The target is the LTD domain of Lamin-C from Drosophila melanogaster: SEYSVNAAAKGDLEIIEADVEGRFIKLHNKGTEEINLTGWQLTRIAGDEELAFKFSRGSKVLGGASVTIWSVDAGTAHDPPNNLVMKKKWPVANSMRSVLANADKEDVASYDRVR

The starting antibody Fv, with heavy (HC) and light (LC) chains each numbered sequentially: VH: EVQLVESGGGLVQPGGSLRLSCAASGFDVSTNEINWVRQAPGKGLEWVGEIDGFVDETTTHYAESVKGRFTISRDDSKNSLYLQMNSLKTEDTAVYYCARLRHSFPLLPGFKLKKDPWGQGTTVTVSS VL: DIVMTQTPLSLSVTPGQPASISCKSSQSLLRSDGKTLLNWVLQKPGQSPQRLIYELSNRLSGVPDRFSGSGSGTDFTLKISRVEAEDVGVYYCMQHRKHLTFGQGTKLEIK

Here is the predicted structure of the unmutated complex.
Amino acid sequence: SEYSVNAAAKGDLEIIEADVEGRFIKLHNKGTEEINLTGWQLTRIAGDEELAFKFSRGSKVLGGASVTIWSVDAGTAHDPPNNLVMKKKWPVANSMRSVLANADKEDVASYDRVR
Amino acid sequence: EVQLVESGGGLVQPGGSLRLSCAASGFDVSTNEINWVRQAPGKGLEWVGEIDGFVDETTTHYAESVKGRFTISRDDSKNSLYLQMNSLKTEDTAVYYCARLRHSFPLLPGFKLKKDPWGQGTTVTVSS
Amino acid sequence: DIVMTQTPLSLSVTPGQPASISCKSSQSLLRSDGKTLLNWVLQKPGQSPQRLIYELSNRLSGVPDRFSGSGSGTDFTLKISRVEAEDVGVYYCMQHRKHLTFGQGTKLEIK
Repeated sequence: SEYSVNAAAKGDLEIIEADVEGRFIKLHNKGTEEINLTGWQLTRIAGDEELAFKFSRGSKVLGGASVTIWSVDAGTAHDPPNNLVMKKKWPVANSMRSVLANADKEDVASYDRVR
Repeated sequence: EVQLVESGGGLVQPGGSLRLSCAASGFDVSTNEINWVRQAPGKGLEWVGEIDGFVDETTTHYAESVKGRFTISRDDSKNSLYLQMNSLKTEDTAVYYCARLRHSFPLLPGFKLKKDPWGQGTTVTVSS
Repeated sequence: DIVMTQTPLSLSVTPGQPASISCKSSQSLLRSDGKTLLNWVLQKPGQSPQRLIYELSNRLSGVPDRFSGSGSGTDFTLKISRVEAEDVGVYYCMQHRKHLTFGQGTKLEIK
């Protein structure tokens, strides 16, 4: 089957990869300034499933750095600030949307895979 | 099929307590925001409170009219929510609904949200 | 709390004729990403509420295209281009910019 990927961002923090098997979602800060992620949300919509991860106090991403949010079973150690492991799996479907929202619940980045 | 079913309503005297249940099937309550909404006889809809569905933390919020008297909790093993109502007043008389209301994230041109699940409601009567 | 004020509170319409319901919010529902977080909800007689319109103007799946929503950051309108018997019920505007609040409801009846 063919698929397309559409990604968008309003600022320097982008969703650059959303693993098709649901093992992780990866964000990249293309700017030079650190971004404070406290209270930001990363939401995956896949079919009828929706899963939201909220960044805890102290979460951040330095300029030029990435942060990866791993599913519980991905086999990766929780290693803040760059590798965060959550207690559930990212849901997957043929068409999926991953959305990053700031602390005010405003969407600032998205990554859509449509098949 | 996605469903919500409320139960636990009944007749109670002012000052009394009652616990309502909201049982979910077809989706995981632990990762979905669920709202309690009530409707007094012959009146409109009124928001009561919400429980957030973040994977690693839970936050609740309440209407001022019930804050301090009502508590929302979740039992993930039973895929259920509860509304504990204490110090009940006659103005708490209503049909109580639980509902999951999703935001849209259009993936394709013309994408539309599917029907929201609302329970059938359970009636609480507070009367001497 | 964001107060939602609906007019009219009651509406009696001849089948096939248009209907219009107004709603005003005490605060802007416009978010900086351009989305307006205003919904319309219908409660048919004897049924639970159901959402018809989300984010100002988008119909949920299965909602007939005779229903349309429009507005600004604080003034909103639900229009039904040709009222049918199945449209009877109480219509509420509902905001989700913050925790949910509802308008008073508009009862739609067929004359």

All structures and binding outcomes here are computed predictions, not laboratory measurements.

The variant with HC N32K, HC P106A and LC D33F looks like a far better predicted binder than the start, and becomes the running best. LC D33 sat beside the target's like-charged D107, whereas phenylalanine rests against target K10, D107 and V108. HC K32 gains a hydrogen bond to the target's E50 backbone, and HC A106 trades a backbone bond to target R97 for contact with I45 and V99. Replacing repulsion with packing plausibly helps, though no single change can take the credit.

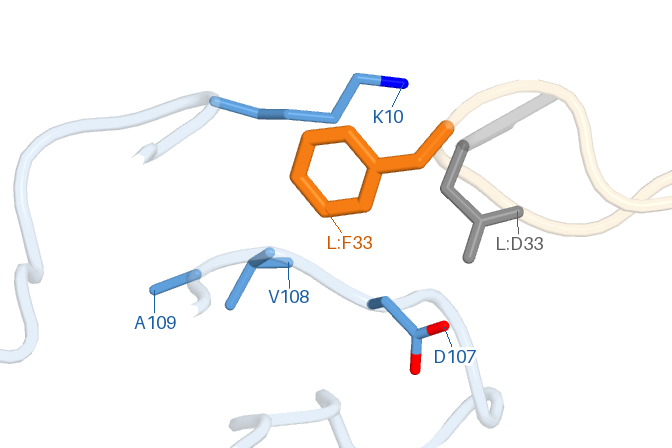
LC D33F beside target K10, D107 and V108, with the old binder overlaid on the new pose (old side chain gray, new orange, target blue). Each close-up shows one of several predicted models, with close polar atoms joined by dashes; the discussion ignores those that don't recur across predictions.

With HC D28T, HC H103R and LC K35R, the modelled complex is about as tight as with the running best, so the changes are dropped. HC R103 adds a salt bridge to target E50, which histidine already hydrogen-bonded, and reaches target T43. HC T28 gives up a bridge to target K88, while LC R35 behaves like the lysine. Gain and loss may cancel.

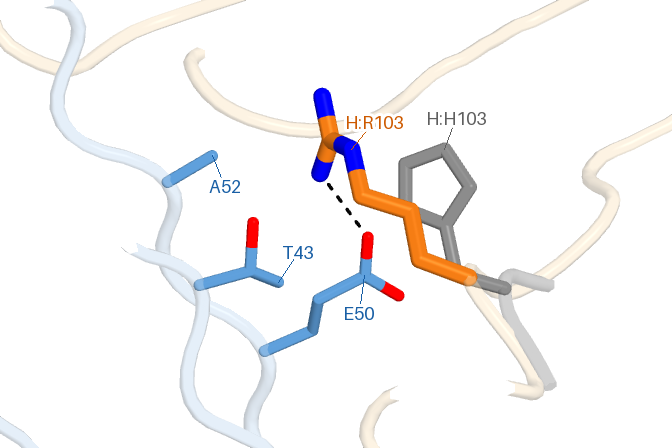
HC H103R with target T43, E50 and A52.

For HC G53N, HC D56N and LC K35R, predicted binding stays level, and the running best stands. HC N56 leaves target M86 and K87 for F53 and the K54 backbone, perhaps an even exchange. HC position 53 makes no lasting contact either way, and LC R35 loses the salt bridge to target D107.

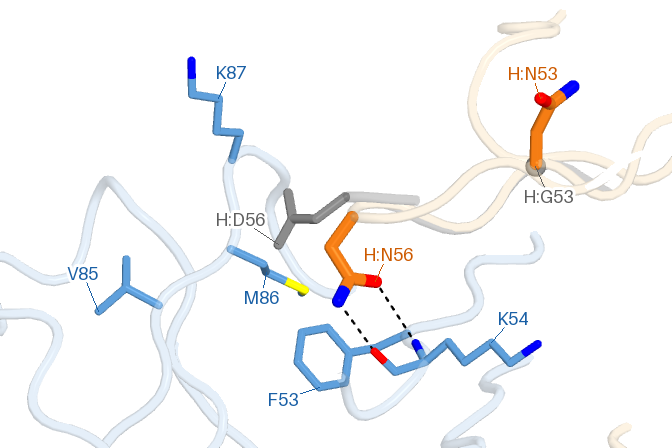
HC D56N and HC G53N with target F53, K54, M86 and K87.

The HC L107V, LC R31I and LC H96N variant looks like a probably weaker binder in the prediction, and is set aside. LC R31 bonded to the target's K105 backbone and paired with D107; isoleucine does neither, making it the likeliest culprit. HC V107 gains a backbone hydrogen bond to target R97, which leucine only grazed. LC position 96 stays out of steady contact.

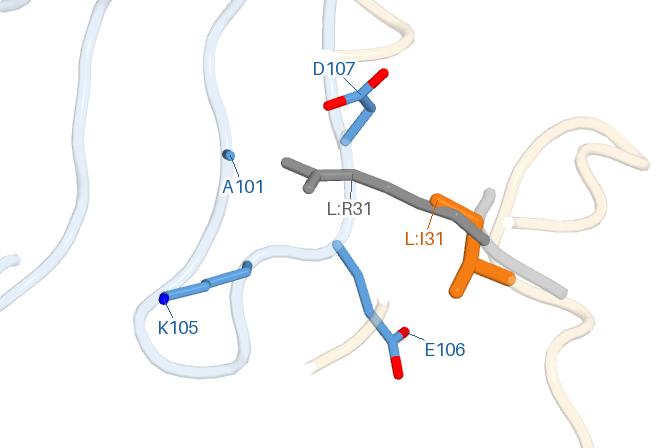
LC R31I with target K105, E106 and D107.

The complex bearing HC D28T, HC D56N and HC R102H is predicted to be looser than with the running best. The salt bridge from HC D28 to target K88 goes, and HC N56 again leaves target M86 and K87. HC H102 hydrogen-bonds to target E50, which arginine only brushed. Releasing two neighbouring holds may cost more than that bond returns.

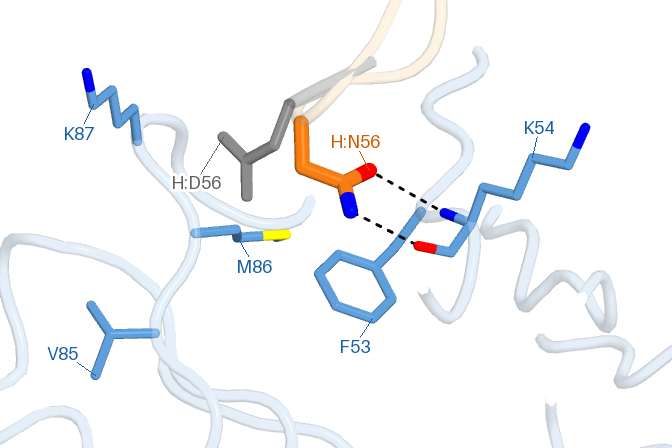
HC D56N with target F53, K54, M86 and K87.

HC V55D, HC E57D and LC R31H send predicted binding sharply downward. HC V55 nestled against target L51 and M86; aspartate adds backbone hydrogen bonds but loses L51, and a charge probably suits this greasy spot poorly. The shorter HC D57 no longer reaches target K54. LC H31 still touches target D107, but without arginine's salt bridge or its bond to K105.

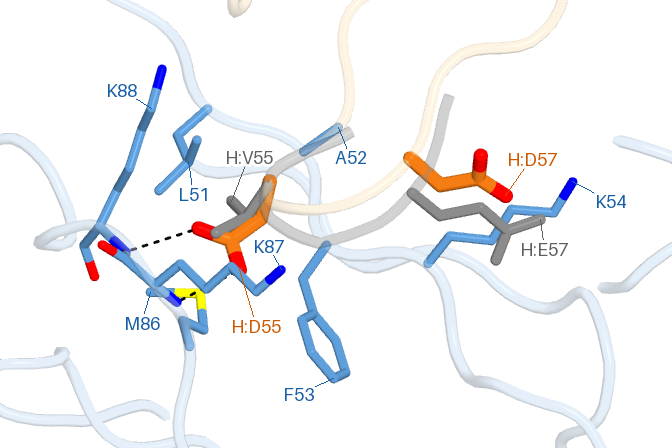
HC V55D and HC E57D with target L51, K54, M86 and K88.

The HC D28T, HC D52E and HC H103R variant looks like a better predicted binder, and becomes the running best. The longer HC E52 forms a salt bridge with target K54, where aspartate had no stable contact. HC R103 adds a bridge to target E50 and lies across T43 and A52, while HC T28 surrenders target K88. The same changes at HC 28 and 103 brought no gain alongside LC K35R, which points to HC D52E without isolating it.

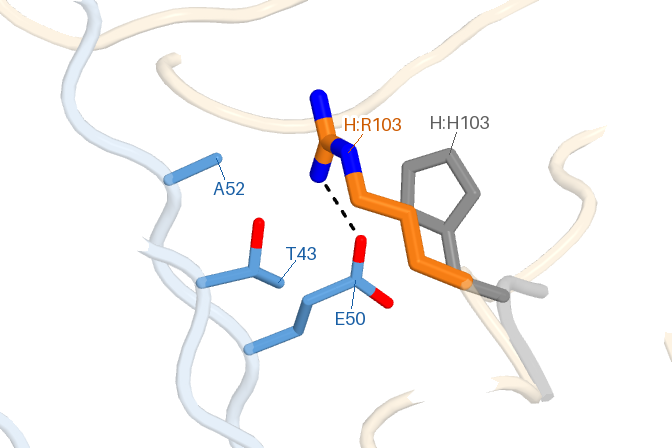
HC H103R with target T43, E50 and A52.

With HC R103D, HC F105H and LC R97Y, the computed complex is likely no different in strength, so the running best stays. HC D103 puts a like charge beside target E50, and LC Y97 loses a salt bridge to target E106. HC H105 keeps target V99 and exchanges T43 and R97 for a hydrogen bond to D107. The contacts do not readily explain why losing both bridges costs so little.

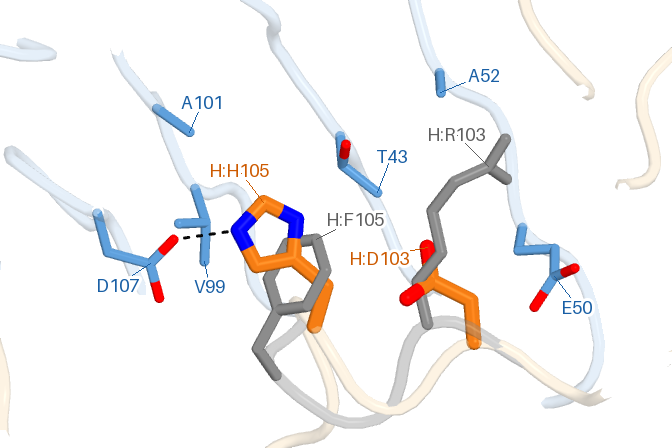
HC R103D and HC F105H with target E50, V99 and D107.

For HC V29L, HC S30D and LC K35R, the predicted direction of binding is downward. Yet HC D30 turns a glancing contact with target K88 into a salt bridge, and LC R35 gains one with target D107. HC position 29 has no steady contact before or after. The larger leucine might disturb nearby loops, as HC D56 loses its bond to target K87, but the cause is unclear.

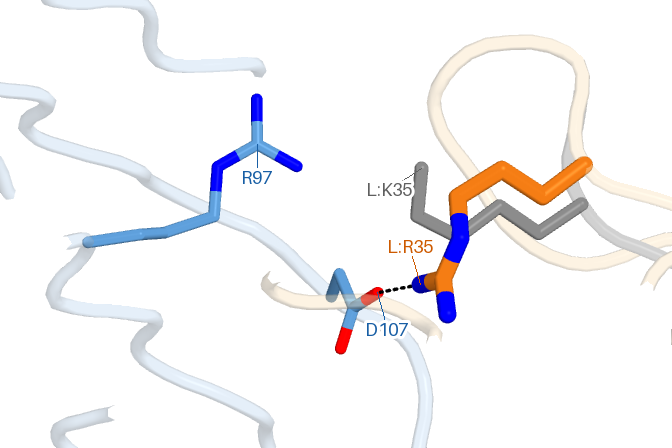
LC K35R with target R97 and D107.

The HC K32R, HC L108F and LC R31W variant looks like a far worse predicted binder than the running best. HC R32 gains a salt bridge to target E50, but HC R100 loses its own. HC F108 covers leucine's patch plus target M96. LC W31 leans on target K105 and E106 without arginine's hydrogen bond or D107 bridge, again suggesting that those polar links matter.

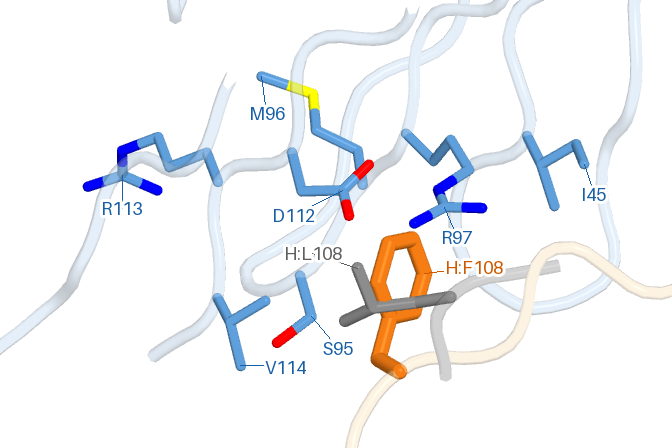
HC L108F with target S95, M96, R97, D112 and V114.

The complex carrying HC S30E, HC R100K and HC R102N is expected to be looser than with the running best. HC E30 gains a salt bridge to target K88, but HC K100 loses arginine's bridge to target E50, and HC N102 drops a hydrogen bond to the target's G47 backbone. Arginine's reach and multiple hydrogen-bond donors may suit this acidic stretch better.

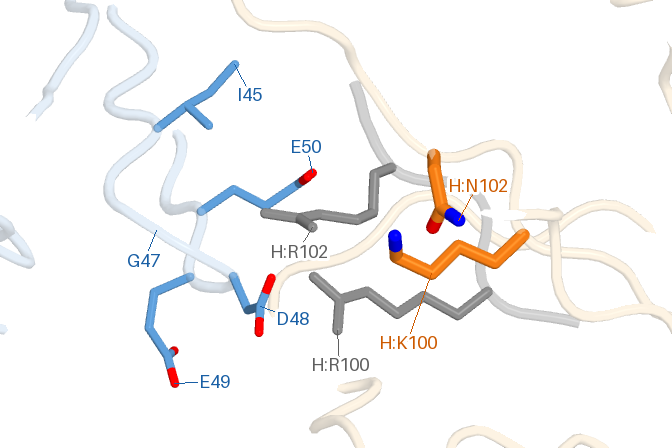
HC R102N and HC R100K with target G47, D48 and E50.

HC E57W, HC P109K and LC R97N move predicted binding downward. HC W57 spreads over target K54, F55 and S56 but forfeits the salt bridge to K54. LC N97 loses the bridge to target E106, and HC K109 gives up proline's faint contacts. Extra surface contact seems a poor substitute for the paired charges.

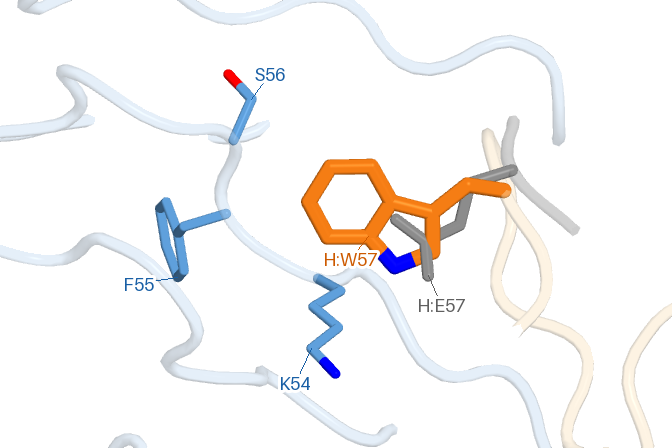
HC E57W with target K54, F55 and S56.

The HC K32H, HC E52W and HC R102V variant looks like a much weaker predicted binder than the running best. HC W52 swaps the salt bridge with target K54 for contact with A52, HC V102 lets go of target G47, and HC H32 remains as marginal as the lysine. HC R100 also loses target E50, so the penalty may reflect several polar links failing together.

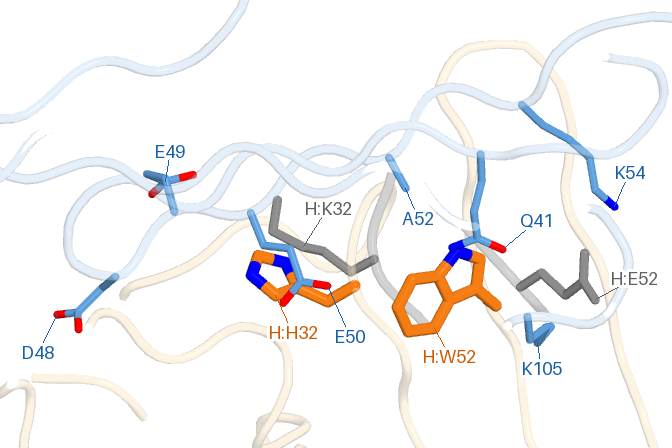
HC E52W and HC K32H with target D48, E50, A52 and K54.

With HC R102M, HC R103Y and LC R31I, the modelled complex is far looser than with the running best, and the binder shifts position. The arginines held the target's G47 backbone, E50 and D107, respectively. Now HC M102 has no steady partner, HC Y103 touches target K105, and LC I31 touches target E106. Removing so much positive charge probably undermines the fit to these acidic regions.

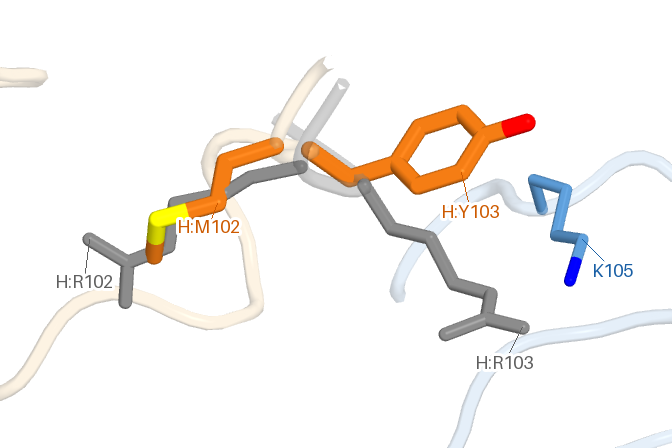
HC R103Y and HC R102M with target K105, the old binder overlaid on the new pose.

For HC A106W, LC F33Y and LC R97Q, predicted binding falls steeply. HC W106 keeps alanine's contacts with target T43 and I45 but extends to E50, possibly crowding out HC R103, which loses contacts there. LC Y33 trades target K10 and V108 for A8, and LC Q97 loses the salt bridge to target E106. Any of these could contribute.

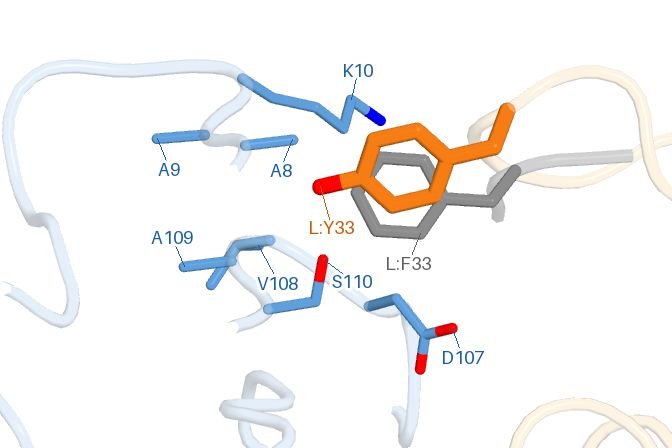
LC F33Y with target A8, K10, D107 and V108.

The HC S30D, LC L37Q and LC H96N variant looks like a slightly better predicted binder, and becomes the running best. HC D30 pairs with target K88, which serine only skimmed, while neither LC position contacts the target steadily. Elsewhere, HC R102 gains a bridge to target E50 as HC R103 withdraws. The K88 pairing may help, but it also appeared in two weaker variants, so it is no guarantee.

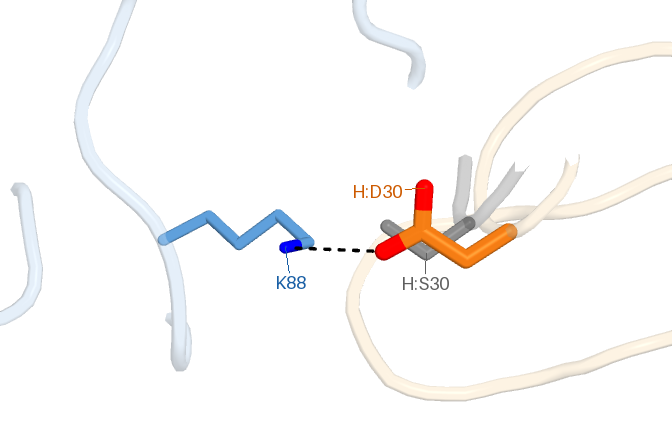
HC S30D with target K88.

The complex bearing HC D56N, HC T58S and LC K35R is predicted to be about as tight as with the running best, which stays. HC N56 again trades target K87 for F53 and the K54 backbone. HC position 58 remains out of contact, and LC R35 approaches the like-charged target R97, where lysine had no steady partner.

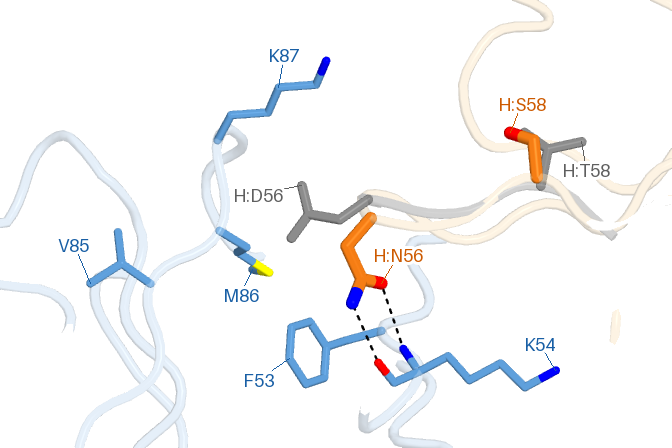
HC D56N and HC T58S with target F53, K54 and K87.

The best design overall carries HC D28T, S30D, N32K, D52E, H103R and P106A, with LC D33F, L37Q and H96N. Its interface is confidently modelled, and it is predicted to bind far better than the start: VH: EVQLVESGGGLVQPGGSLRLSCAASGFTVDTKEINWVRQAPGKGLEWVGEIEGFVDETTTHYAESVKGRFTISRDDSKNSLYLQMNSLKTEDTAVYYCARLRRSFALLPGFKLKKDPWGQGTTVTVSS VL: DIVMTQTPLSLSVTPGQPASISCKSSQSLLRSFGKTQLNWVLQKPGQSPQRLIYELSNRLSGVPDRFSGSGSGTDFTLKISRVEAEDVGVYYCMQNRKHLTFGQGTKLEIK

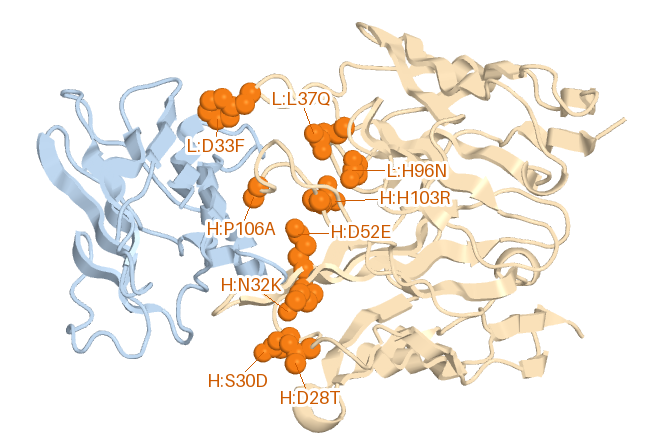
The final complex, with the target pale blue, the binder pale orange and side chains that differ from the start as orange spheres.

Against this target, the predictions favor nonpolar side chains on the strands, surrounded by matched charges. HC F105, A106, L107 and L108 cover the target surface around T43, I45, V99 and V114. HC F54 and V55 sit around target L51, A52 and M86, with a backbone hydrogen bond from the valine to A52. At LC 33, the favored designs place phenylalanine rather than an acid beside target D107.

The target's acidic residues call for basic partners: HC R100 and R102 for E50, HC K114 for D48, LC R97 for E106, and LC R31 for D107. Every variant replacing LC R31 fares worse or probably worse, though always with other changes. The target's lysines call for acids: HC D30 for K88, HC E57 for K54, and HC E52 for K54 or, in the final model, K105. HC 56 and 103 appear more forgiving.

The predictions argue against a charge at HC 55, great bulk at HC 106, and trading salt bridges for tryptophan packing. Because the changes come in groups these remain inferences, and a new contact is always worth weighing against what it displaces.